# A nanobody on glucose 1-dehydrogenase, side chain by side chain

The target is glucose 1-dehydrogenase from bacteria, an enzyme that oxidizes glucose with the help of a nicotinamide cofactor. The binder is a nanobody, a single antibody domain that reaches its target through three loops, CDR1 to CDR3, and some of the framework beside them.

Target, glucose 1-dehydrogenase: MVLKDKVAVVTGASSGMGYVIAAEYAKEGAKVLAVARRAERLENLVKETEGYAGKVVAYAADLSNMDAAEKIIDEAVRQFGKVDILVNNAGIMDDFSPVGQFKNEMLDKIMKVNVNAPFYSSRRAIEAFEKQGSGGSIINIASVAGLYGGRGGAVYVASKHAIVGLTKNTAFHYRDKNIRCNAICPGGIETEVGAGEFMKNVNAEAAQEMYKGIGTMPRQGKSEEIASVALFLASDAASYISGQAIAVDGGWTSY

Starting nanobody: EVQLVESGGGLVQPGGSLRLSCAASGRTSNLLQVGWFRQAPGKGRELVASIVLILFNLYYPDSVEGRFTISRDNAKRMVYLQMNSLRAEDTAVYYCAARLLSDTKSSFRYWGQGTQVTVSS

Modelled complex:
């Protein structure tokens, strides 16, 4: 049990990468607060993890709200007495629009969910880590769009670069307090679910430009392949890894 | 130039499952997005699932999220809608629809003829 007696908060846990990360952490002995907008969407996860060495507790929160983003940490402390691991996985894709065509309402929502929420949750987690005195680990699920410019629309790309920057800054300032902060930058992942209305009606001209880069993708990755990295980064095996933004994309963007 | 044909509709009891299929033919290499819409009597068409084929982004409205799953078999040029835990309010005609990469407008241009799904005890 790699995460025996650890307490983790995992956001965006109702499906995709967040679901698998929460399940794998519980399998490895962690007590997991699984966060999604609606608690009923977490029922399958809670049921699947019954009898695991750890456990999963569902918690509903709308992370576009600052108070909610902080309260997920407070809730983990209330439920489990501490917090050791924060996985910032909740996020939304834009409609692929370039900057000149980007609408204000979408800009605002993407920034709130992709940047502000993990900022607020991370700030509260750091406060808890420092008060506890036992260190901690923050794992940010960014994207290859946080490393390169052609894998999303203007604000999605900017938001993922911001999270990579936050990762590096947090790792640096807390490096002597046994607090690590790393980003995972996935490529195209099978069964990834985008949230919000922006995926209904994507910008076709922008998609056509982005399509030029898809041909070098070897395959879609699986959520389990991201969860394995998230497990490693949360574990003591990664004790000397901090401040990193790790592409997990099968070699898609290494050229 | 793209043609879409739905199949798999039928009568099912509440709590049951159905799998709808959408066979795409013609110039399918130009597809950007495939969606499943439904239209209940007296109501407008509602998008219930879509897949954007460039980065495989999925969309579901709250009313079906967790119960419906869209998937694709590229080799067979098929898009599927797996519908689980069906309810009476899911009763509708279900349509497969598509947008092309070459289409700069924001609407689905290609539609199948629809397949009836009826959920009743």
């Amino acid at each position: 049990m790699v995460l025996k007696d650890k307490v983790a908060v995992v956001t965006g846990a109702s499906s995709g990468m967040g679901y698998v990360i929460a399940a794998e952490y519980a399998k490895e002995g962690a007590k997991v607060l699984a966060v999604a907008r609606r608690a009923e969407r977490l029922e399958n996860l809670v049921k699947e993890t019954e009898g695991y060495a750890g456990k999963v507790v569902a918690y509903a929160a709308d992370l576009s709200n600052m108070d909610a983003a902080e309260k997920i940490i407070d809730e983990a402390v209330r439920q489990f007495g501490k917090v050791d691991i924060l996985v910032n996985n909740a996020g939304i894709m834009d409609d692929f629009s370039p900057v000149g065509q980007f609408k204000n309402e979408m800009l605002d929502k993407i920034m709130k969910v992709n940047v502000n929420a993990p900022f607020y949750s991370s700030r509260r987690a750091i406060e808890a880590f420092e008060k506890q005195g036992s260190g901690g680990s923050i794992i940010n699920i960014a994207s290859v769009a946080g490393l390169y410019g052609g894998r999303g629309g203007a604000v999605y790309v900017a938001s993922k670069h911001a999270i990579v920057g936050l990762t590096k800054n947090t790792a640096f300032h807390y490096r002597d307090k046994n607090i690590r902060c790393n980003a995972i930058c996935p490529g195209g992942i099978e069964t990834e679910v985008g949230a919000g209305e922006f995926m209904k009606n994507v910008n076709a001209e922008a998609a056509q430009e982005m399509y030029k880069g898809i041909g070098t993708m070897p395959r879609q990755g699986k959520s389990e392949e991201i969860a394995s990295v998230a497990l490693f980064l949360a574990s003591d095996a990664a004790s000397y890894i901090s401040g990193q933004a790790i592409a997990v994309d099968g070699g898609w963007t290494s050229y | 130039e793209v043609q879409l044909v739905e199949s798999g509709g039928g009568l099912v009891q509440p709590g049951g499952s159905l799998r709808l299929s959408c066979a795409a033919s013609g110039r399918t290499s130009n597809l950007l997005q495939v969606g499943w819409f439904r239209q209940a009597p007296g109501k407008g068409r509602e998008l219930v699932a879509s897949i954007v084929l460039i980065l495989f982004n999925l969309y579901y409205p709250d009313s079906v999220e967790g119960r419906f799953t869209i998937s694709r078999d590229n080799a067979k040029r098929m898009v599927y809608l797996q519908m689980n835990s069906l309810r009476a309010e899911d009763t509708a005609v279900y349509y497969c629809a598509a947008r092309l990469l070459s289409d700069t407008k924001s609407s689905f241009r290609y539609w199948g003829q629809g397949t009836q799904v009826t959920v009743s005890s």

Both chains are numbered sequentially from their first residue, so the nanobody numbers do not follow an antibody scheme. The structures and the outcomes below are all model-based predictions, and none has been tested at the bench.

## The site

The nanobody sat on a surface built from helices and the loops between them. One part was oily: Phe96, Met210, Tyr211, Ile214 and Trp252 of the target. Beside it ran a loop from Thr191 to Gly196, with the acidic Glu192 in the middle. A third stretch, Met199 to Val202, offered exposed backbone as well as side chains. At the edge lay a basic cluster, Arg37, Arg38 and Arg41.

In the starting model, CDR2 covered most of the oily part, with Ile54 and Leu55 of the binder at its center. Gln33 in CDR1 and Arg99 in CDR3 made hydrogen bonds to the Met199 to Val202 stretch. The framework residue Asp62 faced the arginines.

## L55I with L100V

This mutant carried two changes. Leu55, in CDR2, packed against Met210 and Trp252 of the target. Leu100, in CDR3, had no steady contact with it. For the L55I and L100V mutant, the predicted binding affinity declined, and the starting design remained the incumbent.

Ile55 now leaned on Phe96 instead of Met210 and Trp252, while Val100 still touched nothing steadily. Nearby, Ile54 lost its packing on Phe96 and Met210, and Ser106 lost a hydrogen bond to Asn201. Those losses may explain the decline, but the pair does not show which change was responsible.

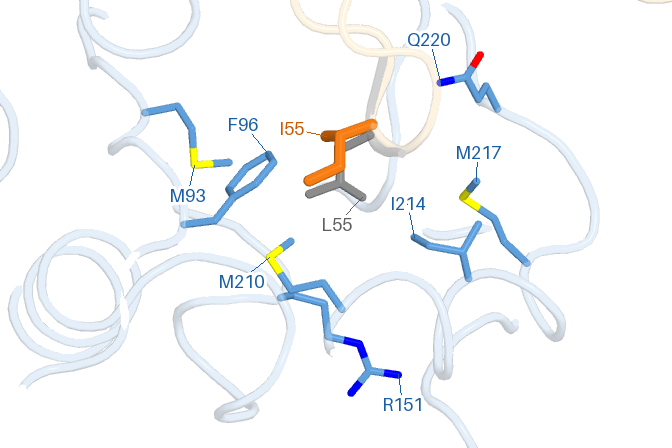
Close-up of L55I, with the old side chain in gray, the new one in orange, and target residues including Phe96, Met210 and Ile214 in blue. The close-ups each come from a single predicted structure, whose polar contacts are dashed; the description keeps to bonds found in a majority of the models.

## L58K with L101F

Leu58, toward the end of CDR2, packed on Thr191 and Val193 of the target, next to Glu192. Leu101, in CDR3, packed on Tyr211. With L58K and L101F together, the binder was predicted to hold the target more firmly, so both changes were carried forward into a new incumbent.

Lys58 formed a salt bridge with Glu192, and Phe101 spread over Ala207, Gln208 and Tyr211. The likely reasons are a polar side chain that suits an acidic neighbor and a larger aromatic surface in CDR3, though the two contributions cannot be separated here.

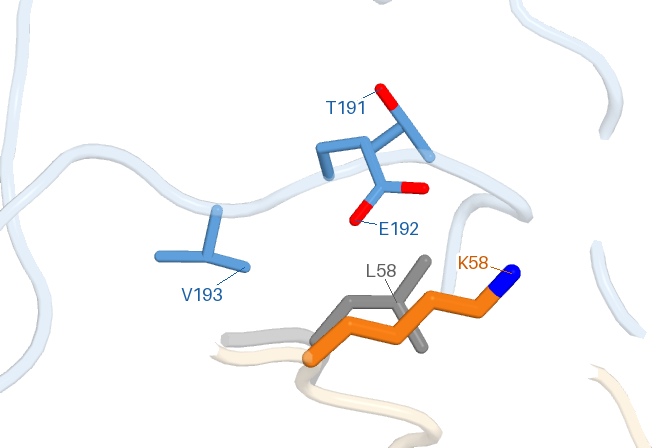
Close-up of L58K, showing target residues Thr191, Glu192 and Val193.

## Q33G with R99F

Both residues were hydrogen-bonding partners of the same stretch of target. The side chain of Gln33 bonded to the backbone of Met199 and Lys200, and that of Arg99 bonded to Asn201 and to the backbone of Val202. The modeled complex suggested that Q33G with R99F, versus the incumbent, greatly loosens binding to the target. Neither change was kept.

The model could not place either new residue against the target with any confidence, so there are no new contacts to read. Glycine has no side chain to offer and phenylalanine cannot replace arginine's hydrogen bonds, which probably accounts for much of the loss.

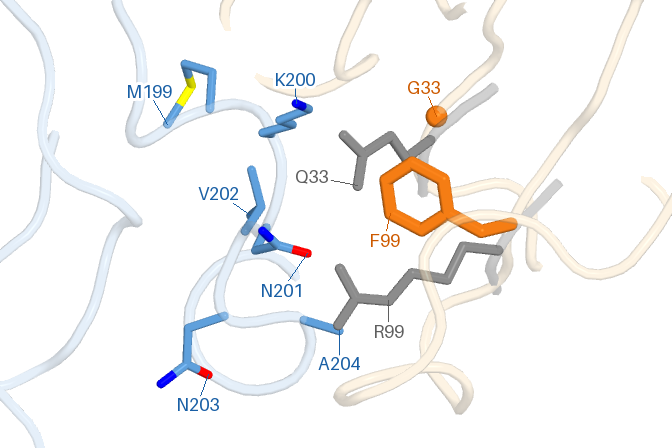
Close-up of R99F and Q33G, showing target residues including Met199, Lys200, Asn201 and Val202.

## L55I

Here L55I was made alone, in the incumbent that carried Lys58 and Phe101. In that model Leu55 packed on Ile214 of the target. With L55I in place, predicted binding was about the same as for the incumbent, which stayed as it was.

Ile55 kept Ile214 and added Phe96, while the neighboring Ile54 gave up Phe96 and Met210. One branched, oily side chain had replaced another of the same size, so a small effect is unsurprising. It also leaves open how much L55I contributed to the earlier decline beside L100V.

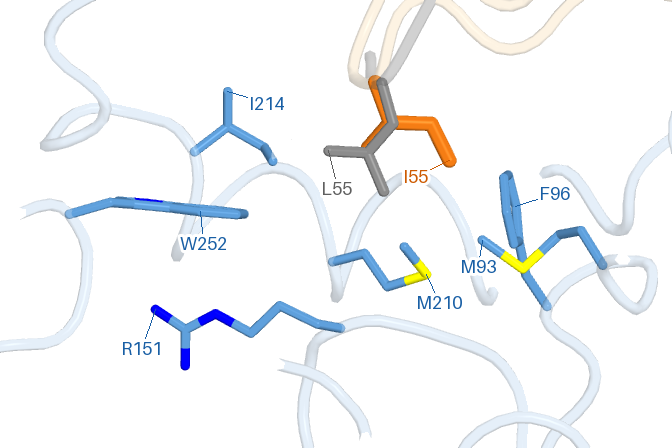
Close-up of L55I in the later background, showing target residues including Phe96, Met210 and Ile214.

## L55F with S106E

Leu55 again started on Ile214. Ser106, in CDR3, rested against Asn201 of the target. Binding with L55F and S106E held, according to the prediction, and the incumbent was retained.

Phe55 reached Phe96, Met210, Ile214 and Trp252, a much broader set of oily partners, while Glu106 made only slight contact with Asn201. The contacts don't explain why the extra packing brought no predicted gain. The second change may have offset it, but this mutant cannot settle that.

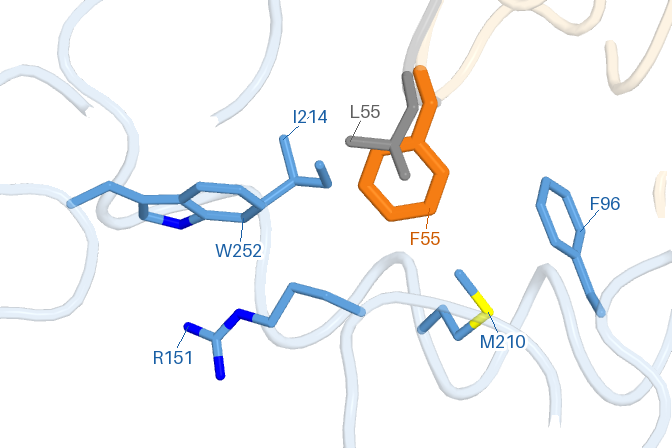
Close-up of L55F, showing target residues Phe96, Arg151, Met210, Ile214 and Trp252.

## L55K

The same leucine, still on Ile214, was next exchanged for a charged residue. For the L55K mutant, the predicted binding affinity declined, and Leu55 stayed.

Lys55 packed on Phe96 and Met210, and its side chain made a hydrogen bond to the backbone of Arg151, but the contact with Ile214 was gone. The probable cost is that of placing a positive charge among oily side chains, which one new hydrogen bond did not repay.

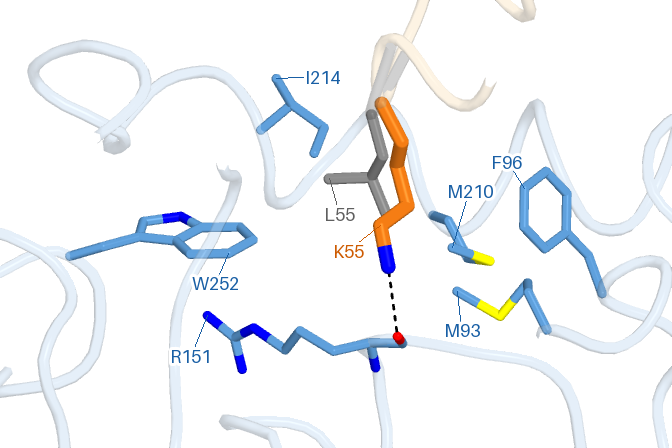
Close-up of L55K, showing target residues including Phe96, Arg151, Met210 and Ile214.

## N57L

Asn57, in CDR2, packed only on Met199 of the target. With N57L, the binder was predicted to hold the target more firmly, and the change was carried forward to join Lys58 and Phe101.

Leu57 packed on Met93, Phe96, Ala195 and Met199. These neighbors are largely nonpolar, so an oily side chain probably fits among them better than asparagine's polar amide. Because the change was made alone, the predicted gain belongs to it.

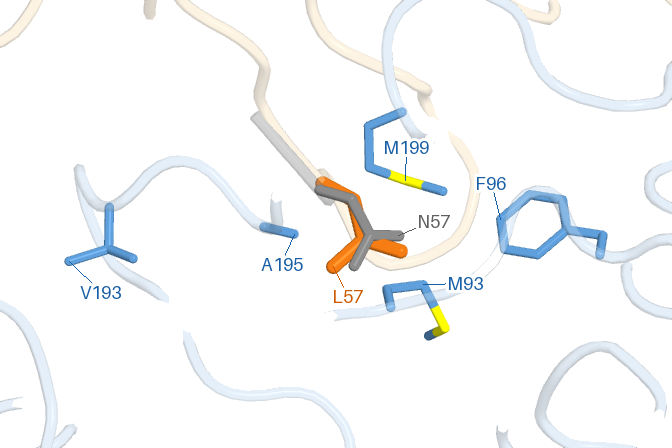
Close-up of N57L, showing target residues Met93, Phe96, Val193, Ala195 and Met199.

## L32F with F101P

Leu32, in CDR1, packed on Val202 and Ala204 of the target. Phe101 covered Ala207, Gln208 and Tyr211. The modeled complex suggested that L32F with F101P, versus the incumbent, loosens binding to the target by a wide margin. Both changes were dropped.

Phe32 kept its partners and added Ala207, but Pro101 retained only Gln208. Gln33 also lost its hydrogen bonds to the backbone of Met199 and Lys200. Losing the aromatic ring at position 101 is a plausible part of the cause, though L32F came with it and cannot be cleared.

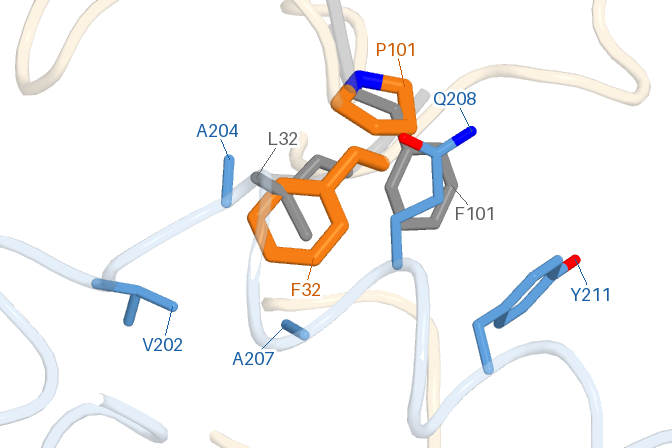
Close-up of L32F and F101P, showing target residues Val202, Ala204, Ala207, Gln208 and Tyr211.

## K58Q

By this point Lys58 did several things: its side chain formed a salt bridge with Glu192 and a hydrogen bond to the backbone of Thr191, while its own backbone paired with that of Ala195. With K58Q in place, predicted binding was about the same as for the incumbent, and Lys58 was kept.

Gln58 gave up the salt bridge but still packed on Glu192, and its side chain bonded to the backbone of Thr191 and Val193. The backbone pairing with Ala195 survived. Polar contact may therefore matter more here than the positive charge itself.

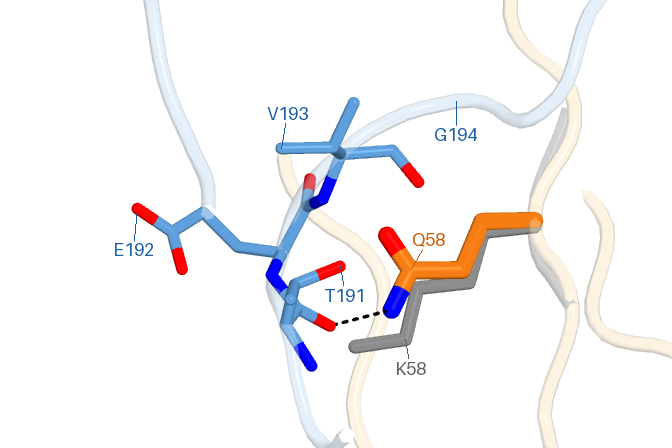
Close-up of K58Q, showing target residues Thr191, Glu192, Val193 and Gly194.

## Y59N

Tyr59, next along CDR2, lay across Glu197, Met199 and Lys200 of the target. Binding with Y59N worsened in the prediction, so the tyrosine stayed.

Asn59 still touched Met199 and Lys200 but no longer reached Glu197. In CDR3, Arg99 and Ser106 both lost their hydrogen bonds to Asn201. The simplest inference is that asparagine is too small to replace the broad surface of the tyrosine.

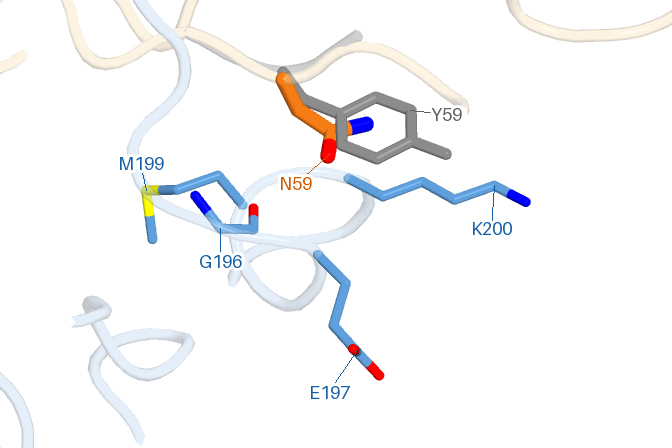
Close-up of Y59N, showing target residues Gly196, Glu197, Met199 and Lys200.

## S50N with S106G

Ser50, at the start of CDR2, had only marginal contact with Met199 and Lys200 of the target. Ser106 made a hydrogen bond to Asn201. For the S50N and S106G mutant, the predicted binding affinity improved, and both changes joined the incumbent.

The longer side chain of Asn50 made a hydrogen bond to the backbone of Met199, whereas Gly106 had little left to offer Asn201. The new hydrogen bond is the likelier source of the gain, but the two changes were never separated.

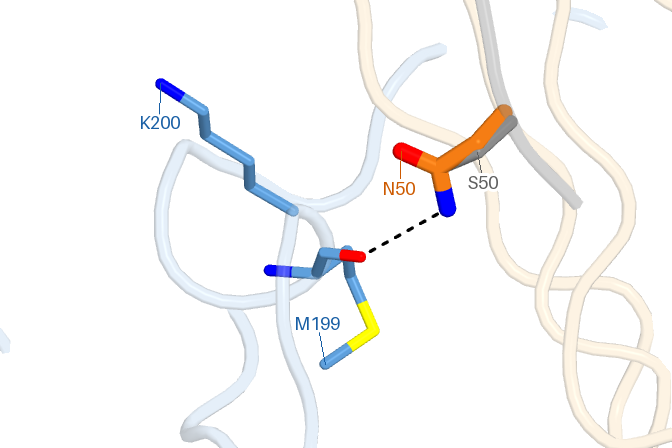
Close-up of S50N, showing target residues Met199 and Lys200.

## L57F

Leu57 packed on Met93, Phe96, Ala195 and Met199 of the target. With L57F, the binder was predicted to hold the target just as firmly, and the incumbent kept its leucine.

Phe57 packed on exactly the same four residues. This pocket seems to accept either oily side chain, with no evident benefit from the aromatic ring.

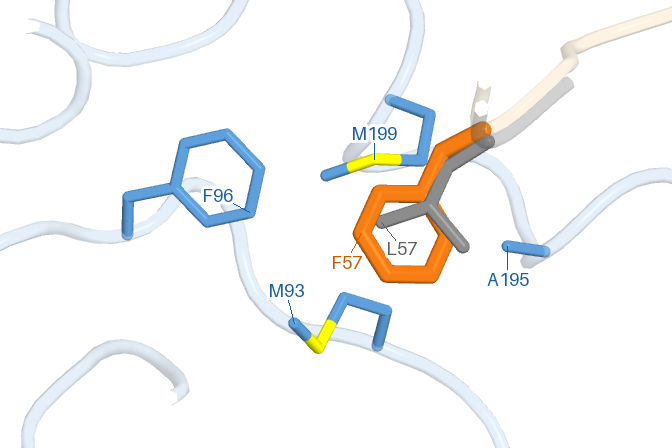
Close-up of L57F, showing target residues Met93, Phe96, Ala195 and Met199.

## I54M with L55R

Ile54 packed on Tyr211 and Ile214 of the target, and Leu55 on Ile214 and Met217. The modeled complex suggested that I54M with L55R, versus the incumbent, loosens binding to the target. Neither change was kept.

Met54 gained partners, adding Phe96, Ala207 and Met210. Arg55 kept Ile214 but lost Met217; its side chain bonded to the backbone of Arg151, and its own backbone bonded to Gln220. As with L55K, a positive charge on an oily surface is the probable problem, though I54M may have contributed.

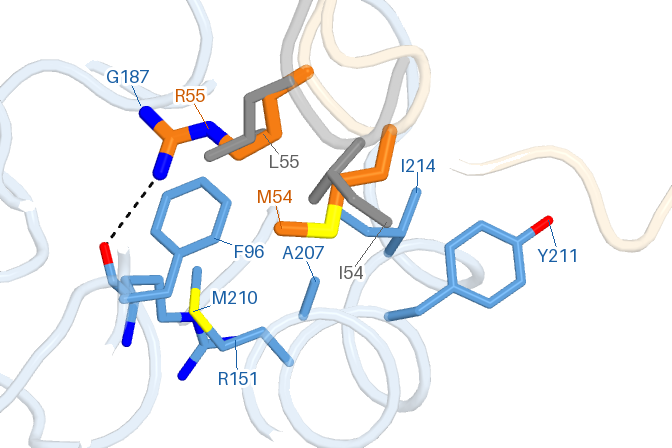
Close-up of L55R and I54M, showing target residues including Phe96, Arg151, Met210, Tyr211 and Ile214.

## Q33T with N50Y

Gln33 bonded through its side chain to the backbone of Met199 and Lys200, and Asn50 did the same to Met199. With Q33T and N50Y in place, predicted binding was much weaker than for the incumbent, and both original residues stayed.

Thr33 had only a slight contact with Val202. Tyr50 packed on Met199 and Lys200 and bonded to the backbone of Lys200, but the hydrogen bonds of Gln33 had vanished. Threonine's side chain is probably too short to restore them, and the bulk of Tyr50 may have added to the harm.

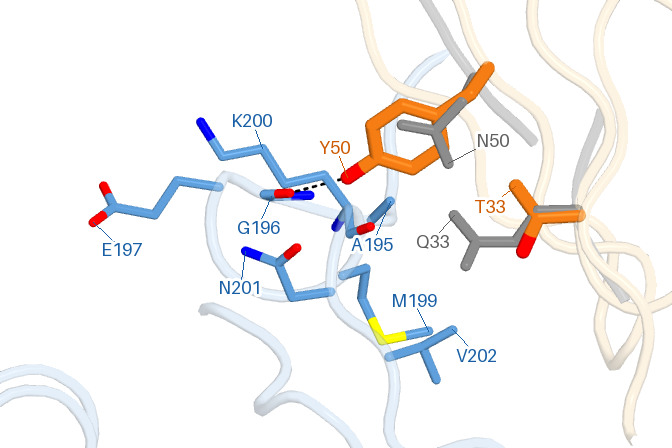
Close-up of N50Y and Q33T, showing target residues including Met199, Lys200, Asn201 and Val202.

## Q33L

This mutant changed Gln33 alone, with its hydrogen bonds to the backbone of Met199 and Lys200 intact beforehand. Binding with Q33L worsened in the prediction, and the incumbent stood.

Leu33 made only a passing contact with Val202. Leucine is close to glutamine in size but cannot form hydrogen bonds through its side chain, so the lost polar contacts are the likely cause.

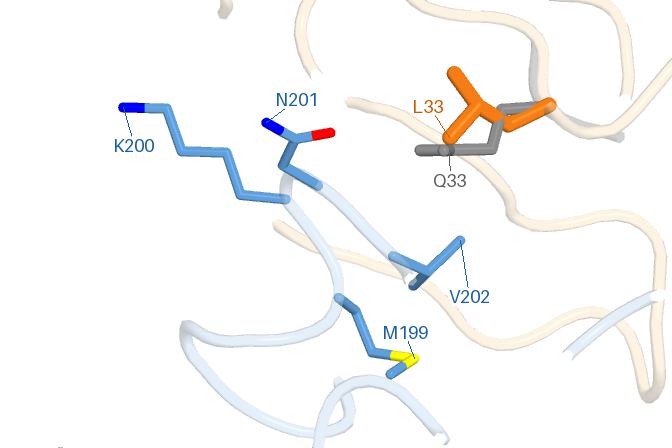
Close-up of Q33L, showing target residues Met199, Lys200, Asn201 and Val202.

## The best design

The overall best was the incumbent carrying S50N, N57L, L58K, L101F and S106G. Its binding was predicted to be far stronger than that of the starting nanobody.

Best nanobody: EVQLVESGGGLVQPGGSLRLSCAASGRTSNLLQVGWFRQAPGKGRELVANIVLILFLKYYPDSVEGRFTISRDNAKRMVYLQMNSLRAEDTAVYYCAARLFSDTKGSFRYWGQGTQVTVSS

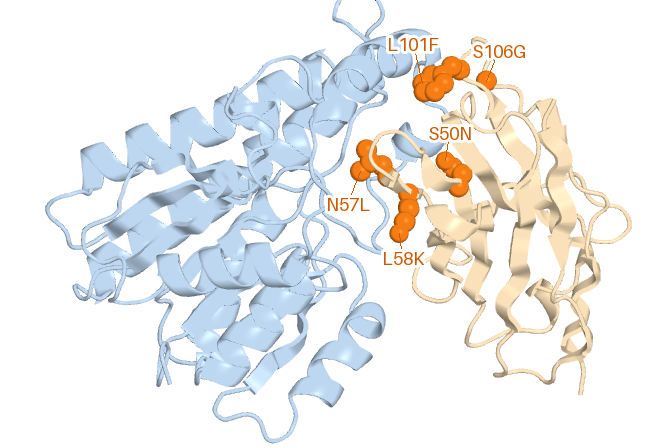
The whole final complex, with the target in pale blue, the binder in pale orange, and the side chains that differ from the start as orange spheres.

## What this target wants from a binder

The predictions favor a binder that is oily at its center and polar around it. Position 57 wants an oily side chain among Met93, Phe96, Ala195 and Met199; leucine and phenylalanine served equally well, and both looked better than asparagine. Position 55 also belongs to the oily region. Isoleucine alone matched leucine there, while lysine, and arginine alongside I54M, were predicted to weaken binding.

The backbone from Met199 to Val202 calls for side chains that can form hydrogen bonds. Gln33 is the clearest case, since every replacement tried was predicted to hurt, including leucine on its own. Arg99 probably plays a similar part, and Asn50 probably helps, but both were tested only in company.

Position 59 favors a tyrosine over a small polar residue. Position 58, beside Glu192, accepts lysine or glutamine, so a polar side chain appears sufficient. A large aromatic at position 101 looks favorable over Ala207, Gln208 and Tyr211, with the reservation that both changes there came with others.

What to avoid, then, is positive charge at position 55, loss of hydrogen-bonding ability at position 33, and a small side chain at position 59. Added contacts alone are a poor guide: several mutants gained them without any predicted improvement.